# Single substitutions in a minibinder against a DUF3768 protein

The starting design was a helical minibinder of 92 residues, modelled with its second helix lying across a DUF3768 domain-containing protein from Sphingomonadales. All structures and binding outcomes described here were computed, not measured in an assay.

Target sequence: MLTEPIARAEQIAKLNDRARSGFDPSARIMFTRGCLDAFCSGDTQSGLVAQAELIKTMRRHSFEEDAYGERDFGAFTFRGEKVFFKVEYYDLNLEYGSEDPADASITARVVTIMLASEY

Starting design: MSYMEILAQKLRNKVKGAGNEEVLEKVYKEHNPFSIEEARLFIKLAMVLDDDSLSKKELKRKTDYYVQKIKKNRASFVKKMHALAAEFAASQ

This is the structural model for those sequences.
Amino acid sequence: MLTEPIARAEQIAKLNDRARSGFDPSARIMFTRGCLDAFCSGDTQSGLVAQAELIKTMRRHSFEEDAYGERDFGAFTFRGEKVFFKVEYYDLNLEYGSEDPADASITARVVTIMLASEY
Amino acid sequence: MSYMEILAQKLRNKVKGAGNEEVLEKVYKEHNPFSIEEARLFIKLAMVLDDDSLSKKELKRKTDYYVQKIKKNRASFVKKMHALAAEFAASQ
């Protein structure tokens, strides 16, 4: 029998996969100013396309198997720059941390995409 | 902090000085499109960019469509914030 912490971490990780992949309709995706300055300083359309390409790359990200991982942090290269993403767990009002990140009905996920140099 | 977070914070700070913070906070929470709706639109655009089955013409059409939806959503948020602030001031 898996220990409760391992089973719980995988429950959370699956919900994070949903948020990263676009299958969590309550999830938010944010970009840091540094990330936007690096990739989105040109015209509006090319900047919006760059944000969508960052999300596309994040959606394709593969994690190595990790029995204790929540898959809440990852790294990839985009246009020669190292980029990180992180999933954070809030209550539905975005005021406090979630009381149970394994419970999607009370958790709002915020995915933040940032430059590695900002971390 | 993302550009949209910075913009939202600047708008919140600006209306905080106007006096009816509770009403303005409700508008912000209920009509802030960049947190949920913008994420939805960006996911849709990312799926379009990832769809190898689209012709060049279809790819351009769908890309332009979602880019325009994102632009309209951002403009709509600012317009709704201003309209509610004006309506609130008139009701005083």

Along binder helix 2, S35, I36 and A39 met a target strand at R28, while F42, L45, A46 and L49 rested on the target's helical surface between L48 and K56. Binder D50 formed salt bridges with target R59 and R60. On the flanks, helix 1 touched target M30 and R33, and helix 3 covered target T44, Q45 and L48. Each variant was made from, and compared with, the best design at that point, termed the parent.

## 1. K71M

Binder K71, in helix 3, lay against target T44 and L48. Predicted binding strength for the K71M variant was level with the parent, and the substitution was not kept. Methionine touched the same residues, suggesting that this contact relies on the hydrocarbon part of the side chain more than on its charge.

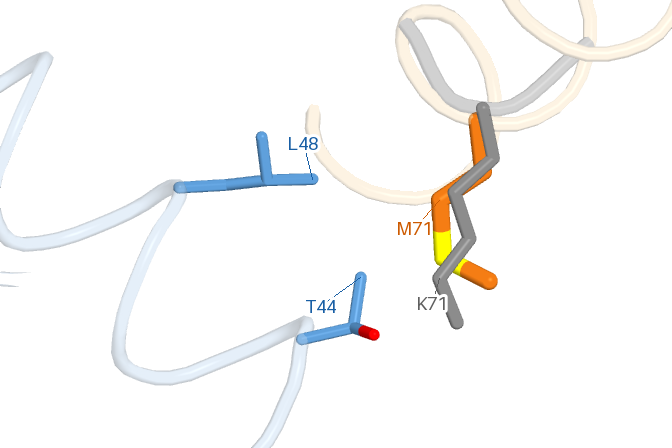
K71M beside target T44 and L48, with the old side chain in gray, the new one in orange and target residues in blue. Throughout, dashed lines are the polar contacts of just the one model drawn; the text goes by what most predictions agree on, which may be fewer bonds.

## 2. M4E

Binder M4, in helix 1, had no consistent contact with the target. The M4E variant and the parent were predicted to bind about equally, so the parent stood. Glutamate also found no partner, which may explain the tolerance. A contact between binder S2 and target M30 disappeared at no evident cost.

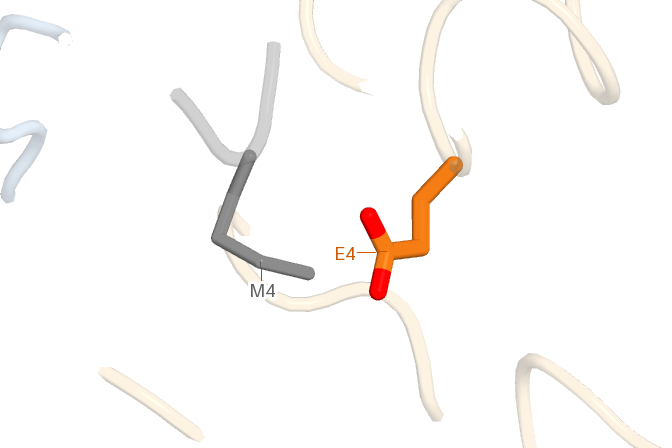
M4E, with the old binder laid onto the new pose and no target residue near enough to draw.

## 3. A8Y

Binder A8, also in helix 1, made no lasting target contact. The binder with A8Y was predicted to outbind the parent and became the new parent. Tyrosine did not engage the target either, and binder S2 lost its contact with target M30. The contacts do not explain the gain, although the larger ring might stabilize the binder's own fold.

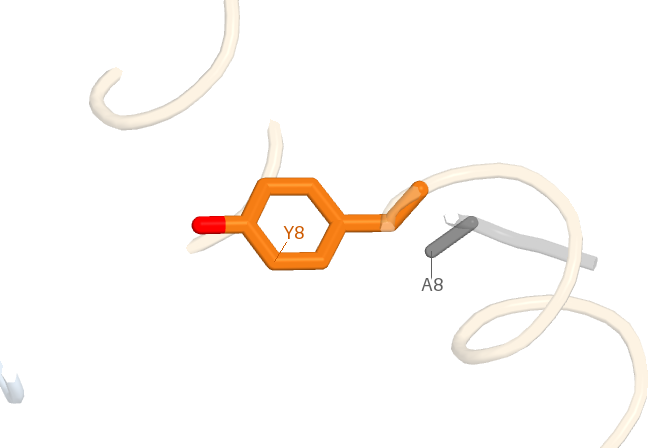
A8Y, with no target residue near enough to draw.

## 4. R74Q

Binder R74, in helix 3, only grazed target L48 and Q51. For R74Q, the predicted outcome was a loss of affinity, and arginine was retained. Glutamine brushed target L48 alone. Elsewhere, binder E5 separated from target M30, and a hydrogen bond from binder N32 to target R28 was lost. Arginine's length or charge may help position the binder despite so little direct contact.

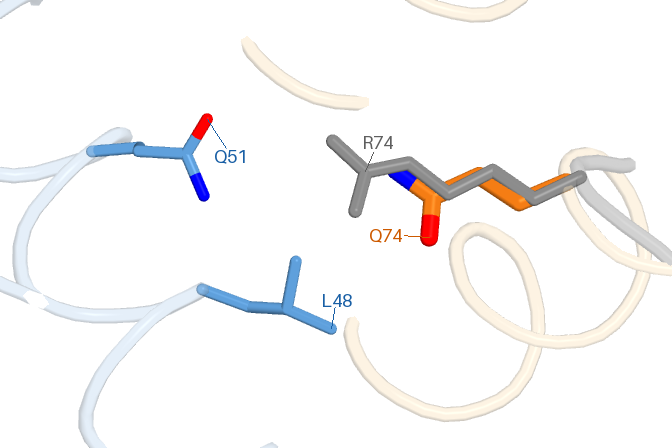
R74Q with target L48 and Q51.

## 5. N32R

Binder N32, in helix 2, was hydrogen bonded to target R28. Computed binding strength for the N32R variant was far lower than for the parent, and it was discarded. The new arginine held no stable target contact. Replacing a hydrogen bond acceptor with a long, positive side chain probably both removed the bond and introduced repulsion from target R28.

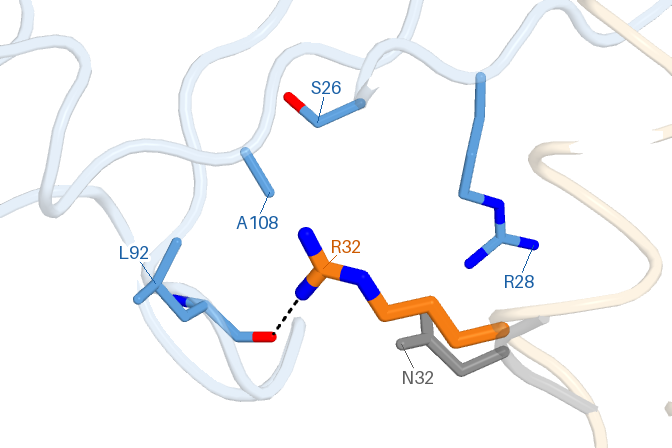
N32R with target S26, R28, L92 and A108.

## 6. F42M

Binder F42, in helix 2, sat among target L48, Q51, A52 and I55. Against the parent, the F42M variant was predicted to bind more weakly, so phenylalanine stayed. Methionine kept these neighbors except I55. Binder A46 gained target A52, and binder M47 gained target G22 and F23, but binder E5 lost target M30, and binder N32 and A39 lost target R28. A flexible side chain probably filled the site less fully than the ring, letting the interface shift.

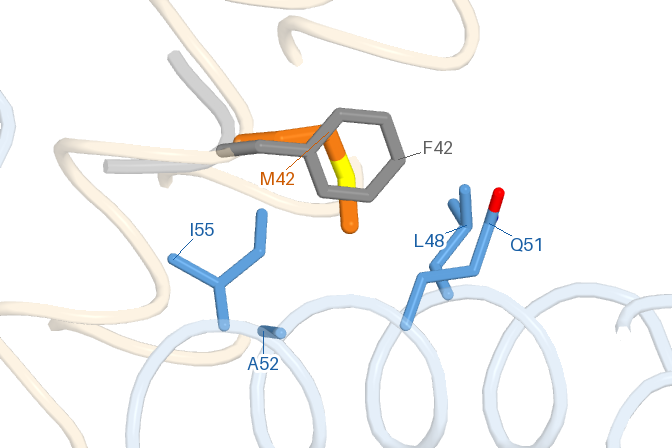
F42M with target L48, Q51, A52 and I55.

## 7. R74S

Binder R74, with its glancing contacts to target L48 and Q51, was next changed to serine. The binder with R74S was predicted to underperform the parent by a wide margin and was dropped. It could not be placed reliably on the target. Glutamine and serine both remove the charge, so serine's larger penalty may reflect its shorter reach or lower helix propensity.

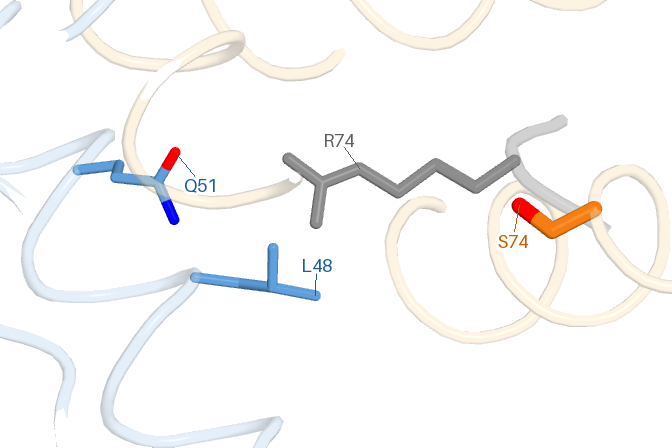
R74S laid onto the parent's pose, with target L48 and Q51.

## 8. K71M

K71M was tried again, now in the parent carrying A8Y, where binder K71 still touched target T44 and L48. The predicted outcome was essentially no change in affinity, and lysine remained. Methionine again preserved these contacts, consistent with either long side chain supplying suitable nonpolar surface.

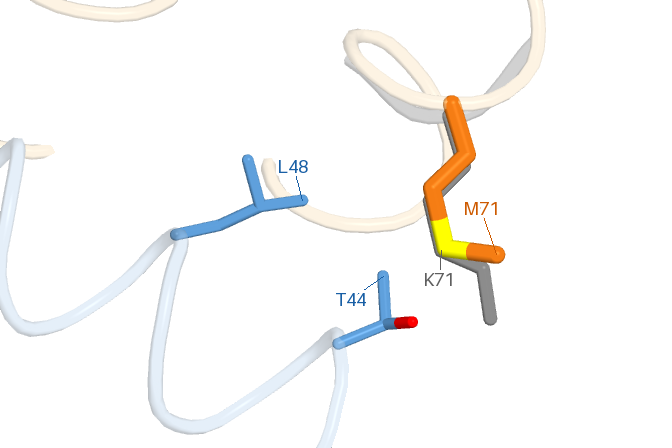
K71M with target T44 and L48.

## 9. L45V

Binder L45, in helix 2, rested on target A52. Modelled binding strength for the L45V variant fell far below that of the parent, which was retained. No well-defined binding arrangement emerged. Valine may be too short to reach the small target alanine, and its branching near the backbone is less suited to a helix.

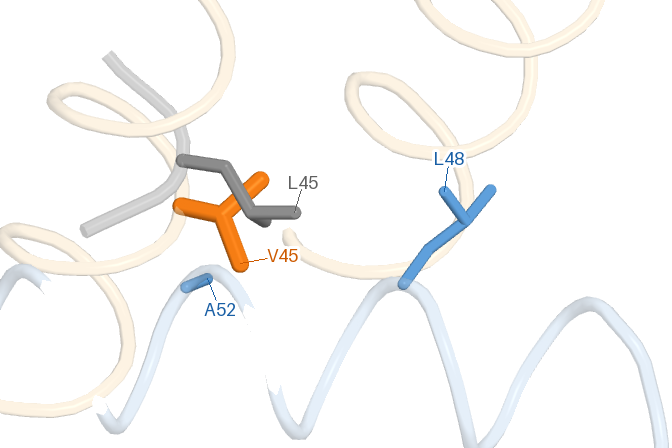
L45V with target L48 and A52.

## 10. D50N

Binder D50, in helix 2, lay against target K56 and formed salt bridges with target R59 and R60. The D50N variant was predicted to bind much more weakly than the parent and was set aside. Its position on the target was uncertain. Because asparagine is similar in size but neutral, the likely cause was loss of negative charge opposite this basic patch.

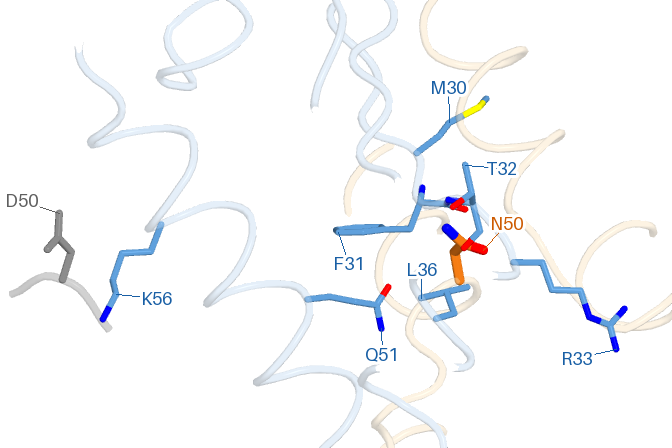
D50N laid onto the parent's pose, with target residues including R33, Q51 and K56.

## 11. P33K

Binder P33, in helix 2, had no persistent target contact. The binder with P33K was predicted to outbind the parent, and the substitution was carried forward alongside A8Y. Lysine made no stable contact itself, but binder N32 gained a hydrogen bond to target N93, and binder S35 settled against target R28. Proline restricts the backbone and lacks an amide hydrogen, so its removal may have let these neighbors sit more favorably.

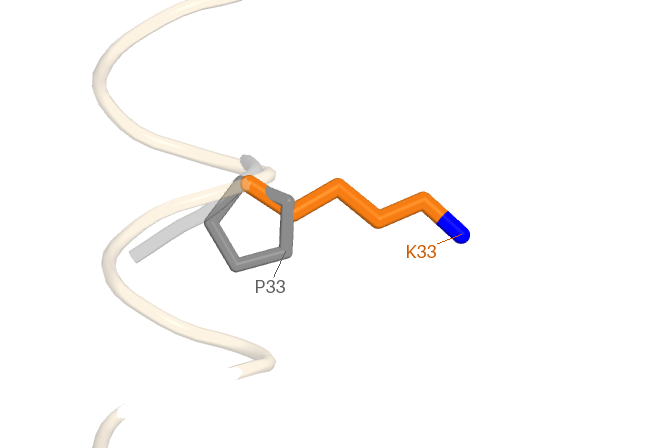
P33K, with no target residue near enough to draw.

## 12. L45R

Binder L45, which touched target A52, was changed to arginine. The predicted outcome for L45R was a large loss of affinity, and leucine was kept. The variant had no dependable modelled placement. Arginine is long and favors helices, so its charge or bulk was probably at fault. Together with L45V, this suggests a need for both nonpolar character and leucine-like shape.

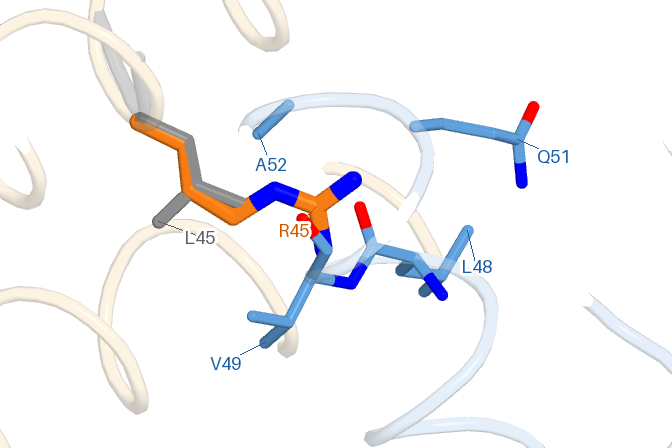
L45R laid onto the parent's pose, with target L48, V49, Q51 and A52.

## 13. Y28H

Binder Y28, in helix 2, leaned on target N93 and was hydrogen bonded to target E95. Expected binding strength for the Y28H variant was level with the parent, which stayed unchanged. Histidine only skimmed target E95, while binder N32 lost its bond to target N93 and binder I36 left target S26. These contacts with target loops appear to contribute little.

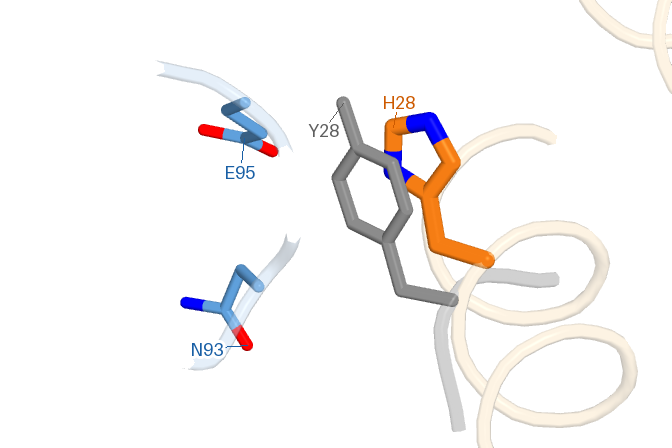
Y28H with target N93 and E95.

## 14. K16E

Binder K16, in helix 1, formed a salt bridge with target E95. The K16E variant was predicted to bind about as well as the parent and was not adopted. Glutamate had no regular target partner. Contacts from binder Y28 and N32 to target N93, and from binder I36 to target S26, also lapsed, while binder D50 gained a salt bridge with target R59. The original bridge may have been worth little, or the new one may have compensated.

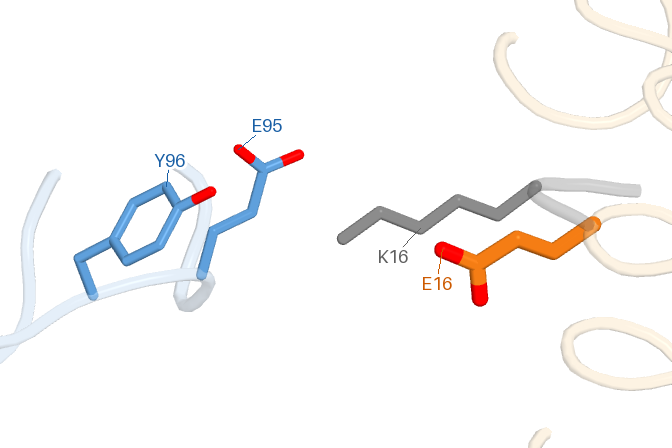
K16E with target E95 and Y96.

## 15. D50E

In this parent, binder D50 touched target K56 and paired with target R60. The binder with D50E matched the parent in predicted affinity, so aspartate remained. Glutamate kept the K56 contact and moved the salt bridge to target R59. Taken with D50N, this suggests that the patch requires a negative charge but accommodates either side-chain length.

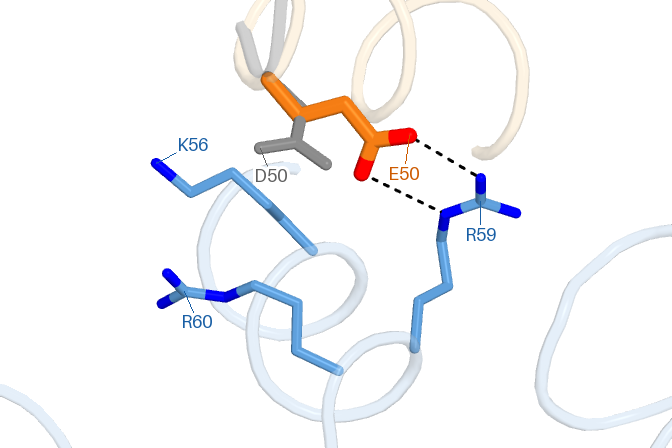
D50E with target K56, R59 and R60.

## 16. V67Y

Binder V67, in helix 3, sat against target Q45 and L48. For V67Y, the prediction was a loss of affinity, and valine was retained. Tyrosine kept these contacts and also reached target T44, which binder K71 no longer touched. The bulky ring probably crowded this edge of the interface and displaced its neighbor.

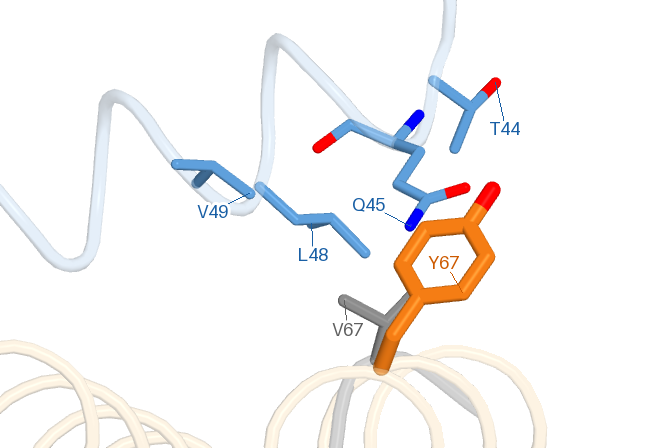
V67Y with target T44, Q45, L48 and V49.

## The final design and what the predictions favor

The best design carried A8Y and P33K. It was predicted to bind far better than the starting design, and its interface was modelled with confidence.

Final design: MSYMEILYQKLRNKVKGAGNEEVLEKVYKEHNKFSIEEARLFIKLAMVLDDDSLSKKELKRKTDYYVQKIKKNRASFVKKMHALAAEFAASQ

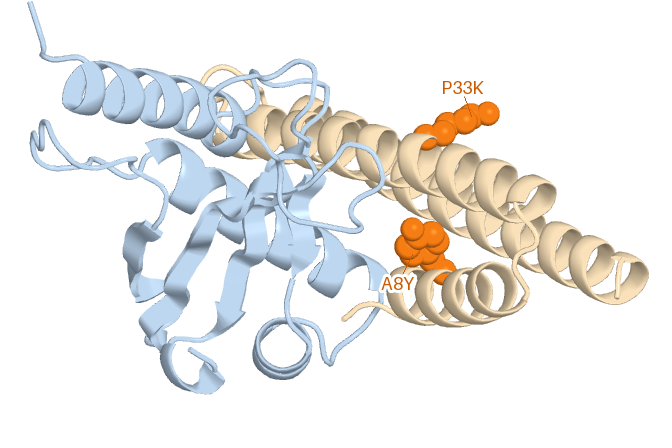
The final complex, with the target in pale blue, the binder in pale orange and the changed side chains, binder Y8 and K33, as orange spheres.

Against this target, the predictions favor an interface carried by binder helix 2. Its nonpolar center is best served by an aromatic ring at position 42, among target L48, Q51, A52 and I55, and by leucine at position 45, over target A52. On either side, they favor asparagine at binder position 32 to hydrogen bond with target R28, and aspartate or glutamate at position 50 to face target K56, R59 and R60. In binder helix 3, they favor a compact nonpolar residue at 67 and arginine at 74, despite its slight contact.

Binder positions 4, 16, 28 and 71 tolerated the substitutions tried. Both predicted gains came from positions without stable target contacts: tyrosine at 8 and lysine in place of proline at 33, which probably act through the binder's own structure. The predictions argue against arginine at 32 or 45, a neutral side chain at 50, smaller residues at 42, 45 or 74, and a bulky ring at 67.